Reshaping a nanobody's interface with FliT

FliT is a small helical protein of the bacterial flagellar system. The site considered here lies on its helices, where hydrophobic side chains sit among charged ones.

The target sequence: MSLNRVTSSQVKDSETRAYCNELVSLIADSEDWDIEQALNIHNQLDTYMGESLKHNQSFYSESELEFLIAFLAKLSTIFDSEKQKLAIEIIKKQKSKGAVSKYKSNI

The starting binder, a nanobody (VHH): QLQLVESGGGLVQAGGSLRLSCTASGSTHNMGWFRQGPGKEREFVAYIRGDGGSTYYADSVKGRFTISRDNAKNTLYLQMNSLKSEDTAVYYCAASTRPFSFALAVWGKGTRVTVSS

Predicted complex (target, then binder):
């Protein structure tokens, strides 16, 4: 999954773009990114979009909303993949502890 | 503990039609359909807002697919017409669980659609 920088031709509102691009920088520019930090920024983006539309139903154009919906769905897939990766690492670490413990008790 | 269950997938000839359903176990807000074709990334298909029912479509399906919902039945629909082999995918239903949230937090297990040419 790749996440590309968001341009002003895709999303005109600079604050919306800044949230999106903060996520892009965190996830795409780092091999070892912090999922909790990314989830926090994602929730701020989602909240900002919701409040903006609540106050102004025309805050985003139809094409901008289509883009943002796709962007948010892609983030959800990335987060699920990262959560699954982290869960697998925890299981491997627990199995390694079990193997070491068995070795120690056989001594 | 909201659950989404898709149905209506199957084998269909190119040019044919198929209607997908997604039943939610409770209240939902914004909802959408997504799909993942063989060897492809999951992609957006259609989205419907809970507040007023505005709809949005991927360019590849505009004019062929129609998203709709029946709030009394907690059911989301996707009417797929003029099907092409490129529409072959597992189709997923997704929903937001908070008012005004665009993030889709709950996903179904999917229903397979195969379009034979």
């Amino acid at each position: 999954m790749s996440l590309n920088r968001v341009t002003s031709s895709q999303v005109k509102d600079s604050e919306t773009r800044a949230y999106c691009n903060e996520l892009v920088s965190l996830i795409a520019d780092s091999e070892d990114w912090d999922i909790e930090q990314a989830l926090n920024i994602h929730n701020q983006l989602d909240t900002y979009m919701g409040e903006s539309l609540k106050h102004n139903q025309s805050f985003y154009s139809e094409s901008e909303l289509e883009f943002l919906i796709a962007f948010l769905a892609k983030l959800s897939t990335i987060f699920d993949s990262e959560k699954q990766k982290l869960a697998i690492e925890i299981i491997k670490k627990q199995k390694s502890k079990g193997a070491v413990s068995k070795y120690k008790s056989n001594i | 503990q909201l659950q989404l269950v898709e149905s209506g997938g199957g084998l269909v000839q190119a040019g044919g039609s198929l209607r997908l359903s997604c039943t939610a176990s409770g209240s939902t807000h914004n909802m959408g359909w997504f799909r993942q074709g063989p060897g492809k990334e999951r992609e957006f298909v259609a989205y419907i807002r809970g507040d007023g029912g505005s709809t949005y479509y991927a360019d590849s399906v505009k004019g062929r697919f129609t998203i709709s919902r029946d709030n009394a039945k907690n059911t989301l629909y996707l009417q797929m017409n003029s099907l092409k082999s490129e529409d072959t995918a597992v189709y997923y239903c997704a929903a937001s669980t908070r008012p005004f949230s665009f993030a889709l937090a709950v996903w179904g297990k999917g229903t397979r659609v195969t379009v034979s040419s």

All structures and binding effects described here are computed predictions, not laboratory measurements. Numbering runs sequentially along each chain rather than following an antibody scheme.

At the start, the binder's framework residues F34, F44 and Y47 lie against the target helix bearing I69 and A73, joined by binder Y56 at the edge of the CDR2 loop. The CDR3 loop, including positions 98 to 103, meets the target from D46 to K54. Each trial makes replacements in the working design, meaning the best binder so far.

Q: What do R49H/T55R/Y56K do around CDR2? R49 grazes target L53, T55 grazes target E62, and Y56 rests against target E62, L65, E66 and I69.

A: The variant is predicted to bind far more weakly and cannot be placed reliably. Losing the tyrosine's broad contact may matter, but the replacements are not tested separately. The starting design stays.

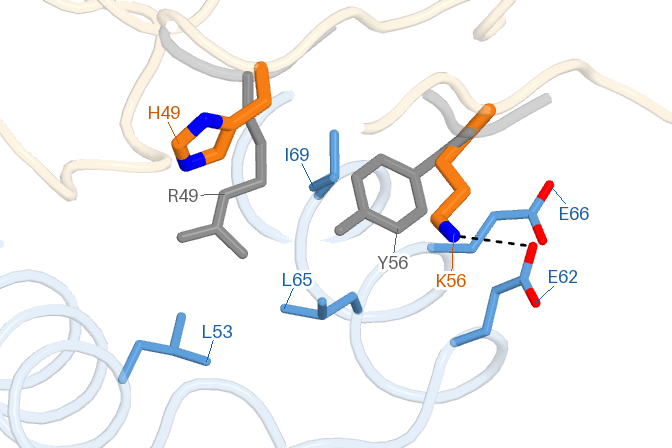
Y56K and R49H near target L53, E62, L65, E66 and I69, with old side chains gray, new ones orange and target residues blue. Throughout, dashed lines are the polar contacts of just the one model drawn; the text goes by what most predictions agree on, which may be fewer bonds.

Q: In CDR3, S101 hydrogen-bonds to target D46. What happens with S101H?

A: The modelled interface improves, and H101 enters the working design. Histidine keeps the hydrogen bond and also packs against D46, a fuller fit that may explain the gain. Binder F100 picks up target G50, while binder R98 loses its salt bridge to D46.

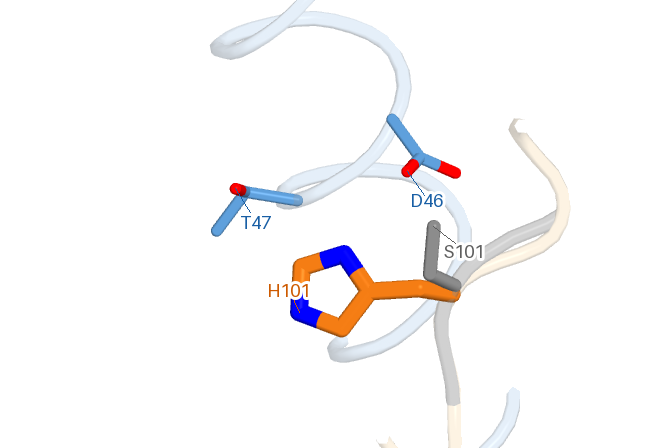
S101H beside target D46 and T47.

Q: H101 now both bonds to and leans on target D46. How does H101N compare?

A: It is expected to reduce affinity sharply, so histidine stays. Asparagine makes the same kinds of contact with D46, which leaves the drop without a clear local explanation. Elsewhere the framework gains contacts, while binder Y56 loses target E66 and binder F100 loses target G50.

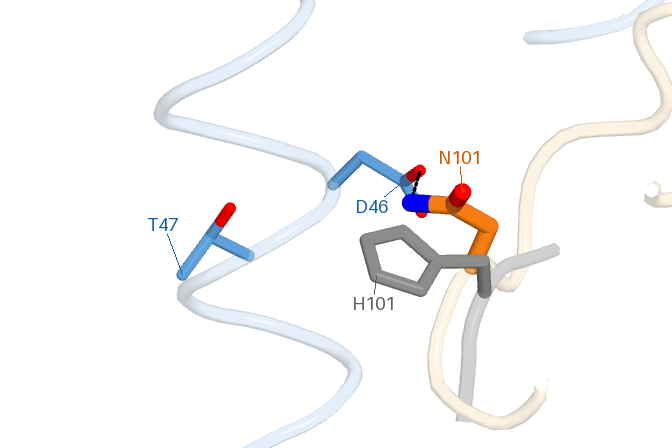
H101N beside target D46 and T47.

Q: Next door in CDR3, F100 lies against target G50 and K54. What about F100E?

A: This variant is predicted to bind more weakly and is set aside. Glutamate only brushes G50 and forms no salt bridge with K54, suggesting that this spot rewards nonpolar packing more than an opposite charge.

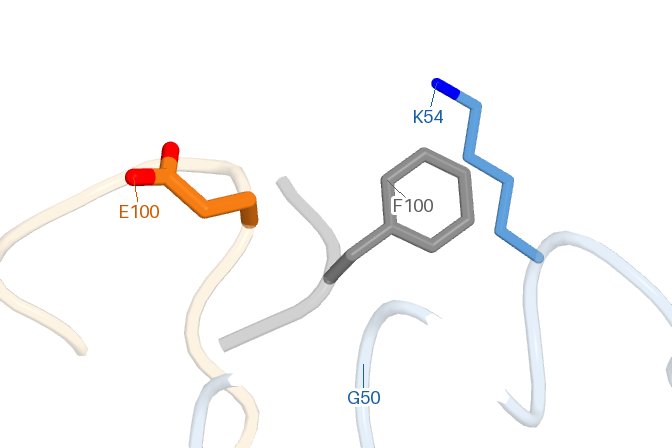
F100E with target G50 and K54.

Q: What follows from F100Y/H101D/A103V? F100 covers target G50 and K54, while H101 and A103 both touch and hydrogen-bond to target D46, A103 through its backbone.

A: The modelled interface deteriorates greatly, and nothing is kept. Y100 preserves the old contacts and V103 meets target H42 and D46, but D101 puts a negative charge beside D46. Repulsion is a plausible cause, though this trial does not isolate it.

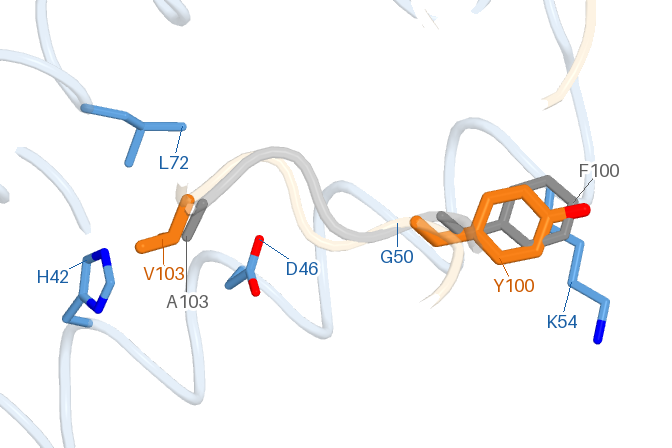
F100Y and A103V with target H42, D46, G50, K54 and L72.

Q: Y56 now hydrogen-bonds to target E62 and lies across L65, E66 and I69. With F100 on target G50 and K54, and H101 on target D46, how does Y56K/F100L/H101K fare?

A: Much weaker binding is predicted, and the working design stands. L100 retains its neighbors, and K101 still touches D46 but bonds to target N43 and T47 instead. K56 reaches only target E62, so lost aromatic packing may contribute.

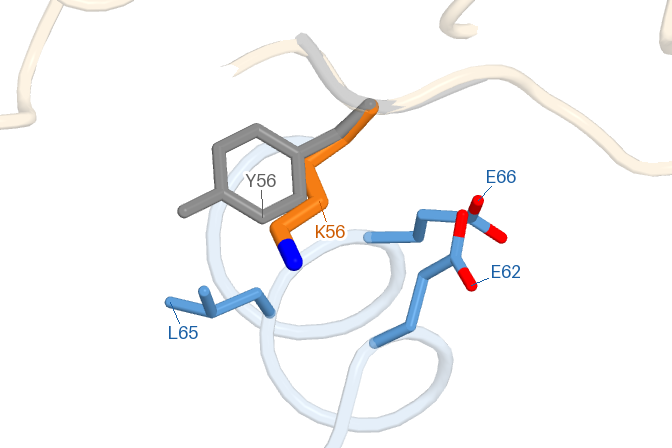
Y56K with target E62, L65 and E66, the two binders superimposed.

Q: Y56R/F100Y/H101V alters the same residues: Y56 on the target's E62 to I69 stretch, F100 on its G50 and K54, and H101 on its D46. What results?

A: The set is expected to reduce affinity greatly and is dropped. No dependable binding arrangement emerges. Valine's side chain cannot hydrogen-bond and arginine lacks an aromatic ring, either of which could matter.

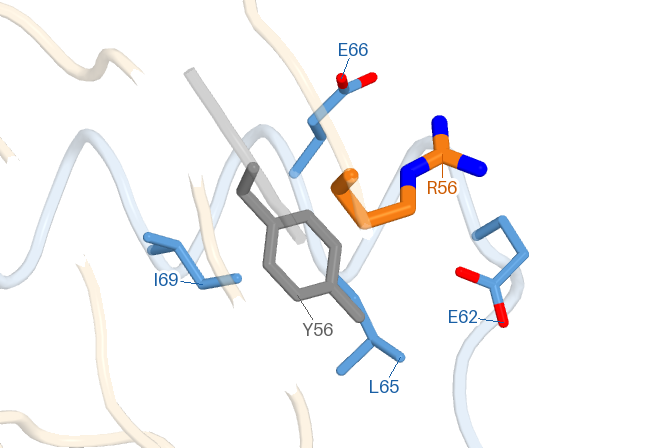
Y56R with target E62, L65, E66 and I69.

Q: In CDR3, F102 nestles among target M49, L53, L65 and I69, its backbone bonded to D46. What does Y56R/F100S/F102M do, given that Y56 shares target L65 and I69 and F100 covers target G50 and K54?

A: The modelled interface deteriorates sharply, so none is adopted. M102 keeps the same partners, and R56 forms a salt bridge with target E62 while touching L65. However, R56 misses target E66 and I69, S100 hardly reaches G50, and binder K62 loses its salt bridge to E66. These losses may outweigh the new contacts.

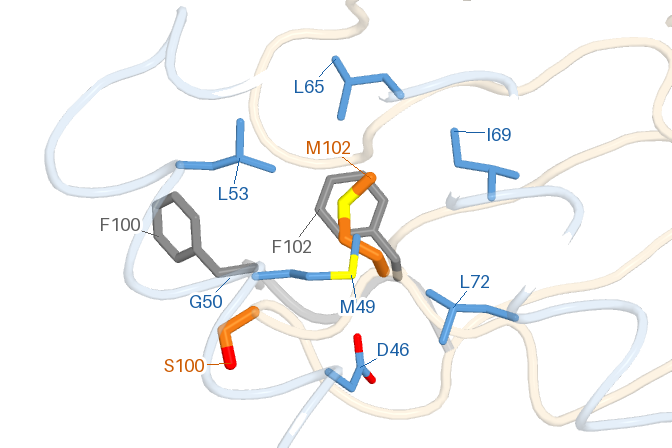
F102M and F100S with target D46, M49, G50, L53, L65 and I69.

Q: What does F100L do alone, where the ring meets target G50 and K54?

A: Predicted affinity is essentially unchanged, and the working design keeps F100. Leucine touches the same residues, so a nonpolar side chain here apparently need not be aromatic.

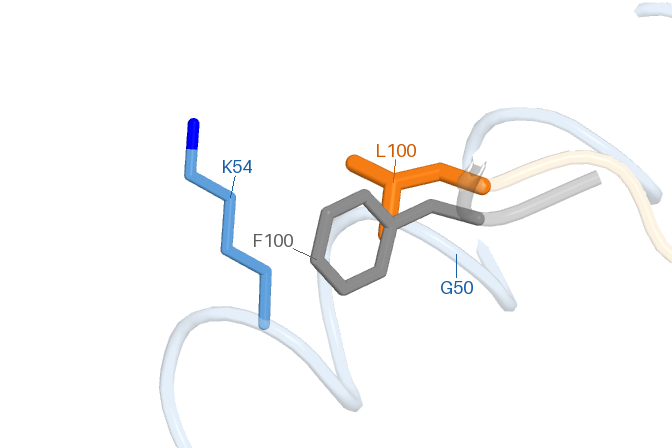
F100L with target G50 and K54.

Q: And F100L/A103V/A105G? F100 contacts target G50 and K54, A103 sits on target D46, and A105, later in CDR3, has no lasting target contact.

A: Together they are expected to enhance affinity, and all join the working design. V103 keeps the backbone bond to D46 and adds packing with target H42 and L72, while binder F34 gains target T77. L100 holds the old contacts and G105 makes none. Valine's extra bulk may help, but the credit belongs to the combination.

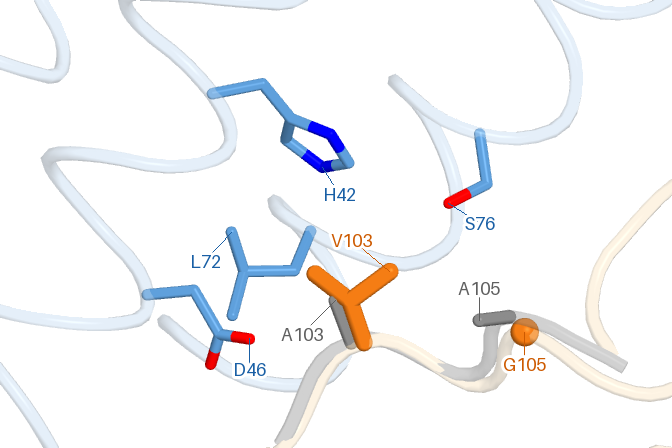
A103V and A105G with target H42, D46, L72 and S76.

Q: How does R49Y/H101R/V103R turn out? R49 skims target E62, L65 and I69, H101 bonds to target D46, and V103 fits against target H42, D46 and L72.

A: The variant is predicted to bind much more weakly and is discarded. Its position on FliT is uncertain, so crowding by the long arginines around D46 is only a possibility.

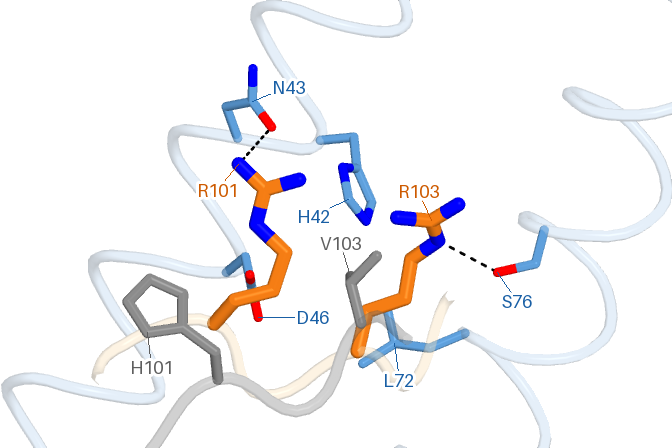
V103R and H101R with target H42, N43, D46, L72 and S76.

Q: Y56 spans target E62, L65, E66 and I69, L100 meets target G50 and K54, and F102 contacts target M49, L53 and I69. What comes of Y56H/L100F/F102N?

A: A large loss of affinity is expected, with no trustworthy placement, and the working design is retained. Since phenylalanine and leucine perform alike at position 100 earlier, suspicion falls on the smaller, more polar residues at 56 and 102.

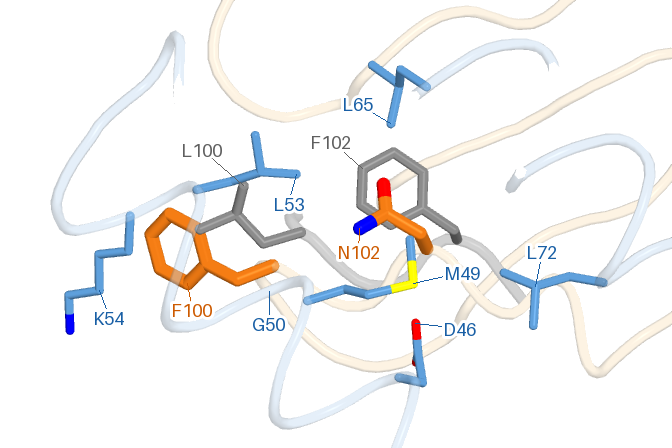
F102N and L100F with target D46, M49, G50, L53, K54 and L65.

Q: What about Y47Q/Y56S/L100Q? Framework Y47 shares target I69 with Y56, and L100 rests on target G50 and K54.

A: The modelled interface deteriorates severely, and the set is rejected. The binder finds no well-defined position, perhaps because all these replacements remove nonpolar surface from its contact face.

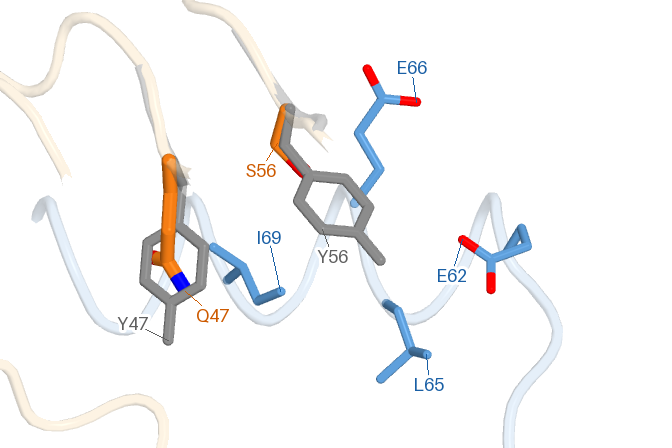
Y56S and Y47Q with target E62, L65, E66 and I69, the two binders superimposed.

Q: Y56 and F102 both lean on target I69, F102 also on M49 and L53, and V103 on target H42, D46 and L72. What is the effect of Y56W/F102H/V103A?

A: Binding is predicted to be far weaker, so nothing carries forward. New contacts cannot be read reliably. A bulkier ring at 56, a more polar one at 102 and a smaller side chain at 103 could each disturb the fit.

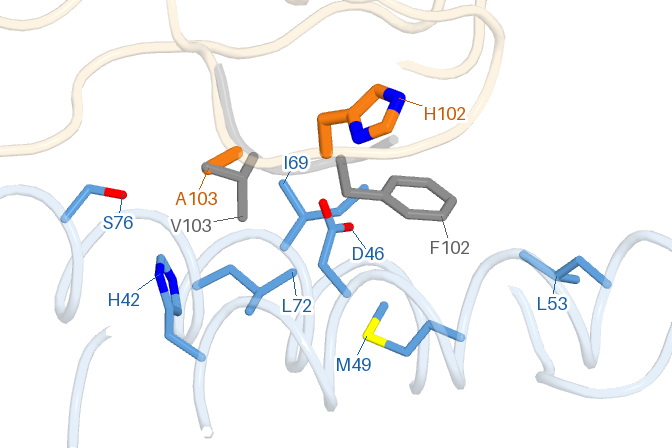
F102H and V103A with target H42, D46, M49, L53, I69 and L72, the two binders superimposed.

Q: In and around CDR2, Y47 presses on target I69, while R49 and S54 lightly touch target E62, R49 also L65 and I69. How does Y47H/R49Y/S54T do?

A: It is expected to reduce affinity substantially and is not kept. The complex is too uncertain to explain why, though changes next to the target's hydrophobic patch may spoil the packing.

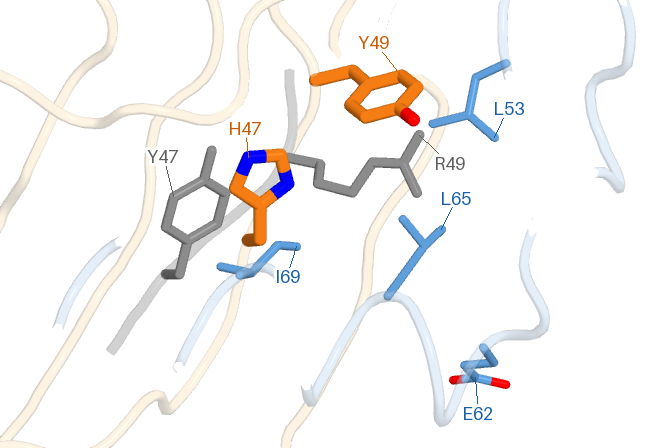
Y47H and R49Y with target L53, E62, L65 and I69.

Q: What happens with Y56E/H101R/V103Y? Y56 bonds to target E62 and covers L65, E66 and I69, H101 bonds to target D46, and V103 touches target H42, D46 and L72.

A: The modelled interface deteriorates greatly, leaving the working design in place. E56 sits against the like-charged target E66, and R101 bonds to target N43 instead of D46. Y103 trades target L72 for L75, S76 and F79, and binder L104 and W107 also reach S76. The added contacts apparently cannot offset the repulsion and lost packing.

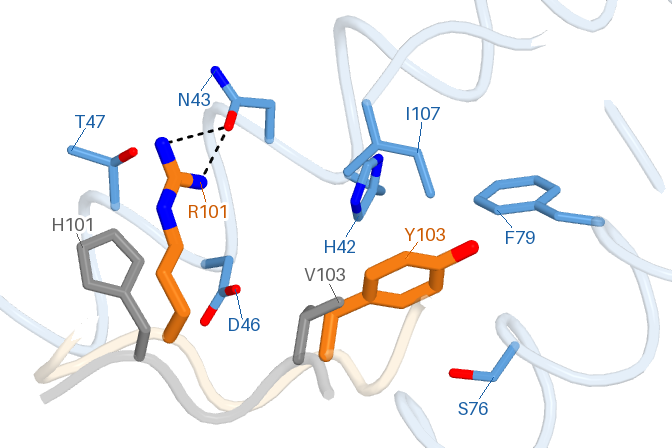
V103Y and H101R with target H42, N43, D46, T47, S76 and F79.

Q: Binder H29 in CDR1, G50 in CDR2 and S96 in CDR3 have no persistent contact with FliT. What does H29D/G50L/S96T do?

A: The variant is predicted to bind more tightly and becomes the working design. The new residues make no steady contact either, but H101 regains packing on target D46 and F102 on target L65, while F34 loses target T77. An indirect effect on loop shape is possible, though no single replacement can be credited.

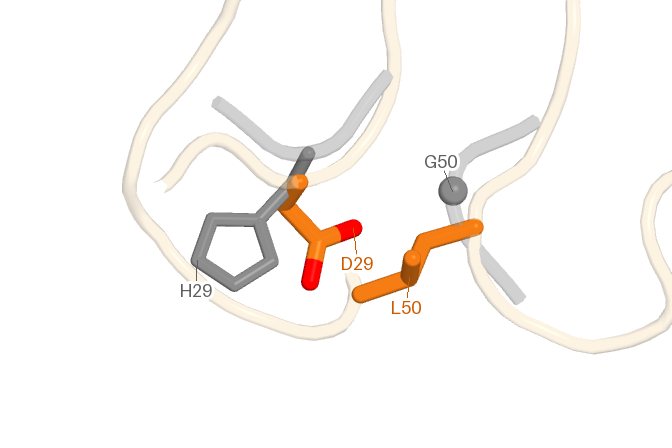
H29D and G50L on the binder.

Q: With H101 resting against target D46, what does the return to serine, H101S, do?

A: It is expected to reduce affinity strongly, so H101 remains. Serine hydrogen-bonds to D46 and binder R98 recovers its salt bridge there. But V103 loses its backbone bond to D46, Y56 loses its bond to target E62, and binder D59 nears the like-charged target E66. Histidine may therefore help seat the wider interface.

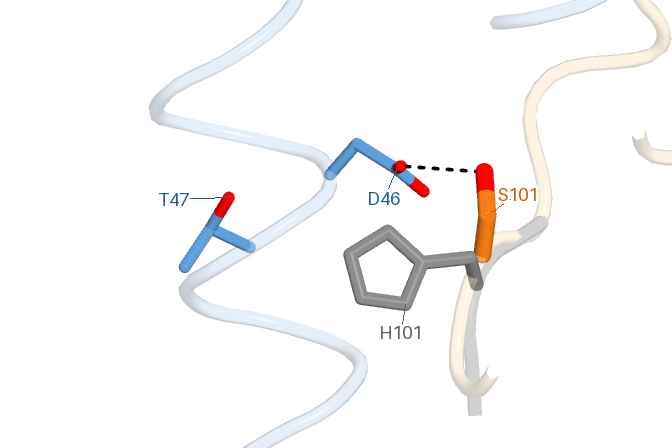
H101S beside target D46 and T47.

Q: In CDR2, S54 only just reaches target E62. What does S54R bring?

A: Predicted affinity stays about level, and S54 is retained. Arginine packs against E62 and forms a salt bridge with it, while F34 gains target T77 and F102 loses target L65. The charge pair may barely repay the cost of shedding water and ordering a flexible side chain.

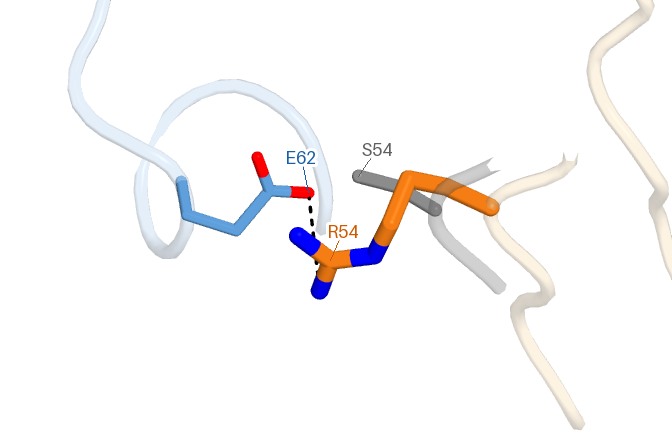
S54R with target E62.

The best design overall carries H29D/G50L/S96T/F100L/S101H/A103V/A105G. It is predicted to bind far more tightly than the start, with a confidently modelled interface.

Its sequence: QLQLVESGGGLVQAGGSLRLSCTASGSTDNMGWFRQGPGKEREFVAYIRLDGGSTYYADSVKGRFTISRDNAKNTLYLQMNSLKSEDTAVYYCAATTRPLHFVLGVWGKGTRVTVSS

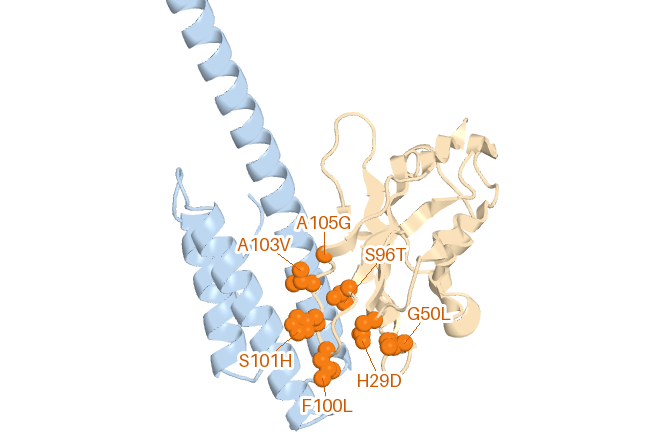
The whole final complex, with the target pale blue, the binder pale orange and side chains that differ from the start as orange spheres.

The predictions favor a binder that covers FliT's hydrophobic patch while pairing with the acidic residues around it. Binder F102 sits among target M49, L53, L65 and I69, supported by framework aromatics F34, F44 and Y47 around target I69 and A73. Binder Y56 combines broad packing with a hydrogen bond to target E62. Every trial replacing Y47, Y56 or F102 fares much worse, although none changes them alone.

Around target D46, the predictions favor histidine at binder position 101 over serine or asparagine, along with backbone hydrogen bonds from 102 and 103. Position 100 suits leucine or phenylalanine, and a compact valine at 103 belongs to a favorable combination, as do the noncontacting D29, L50 and T96. Binder R42 and K62 complete the interface through salt bridges with target D80 and E66, respectively.

The predictions disfavor glutamate at binder position 100, combinations that place acidic residues beside target D46 or E66, and those that exchange central packing residues for polar or long, charged ones. Even beside an acidic target residue, a new positive charge does not by itself bring tighter predicted binding.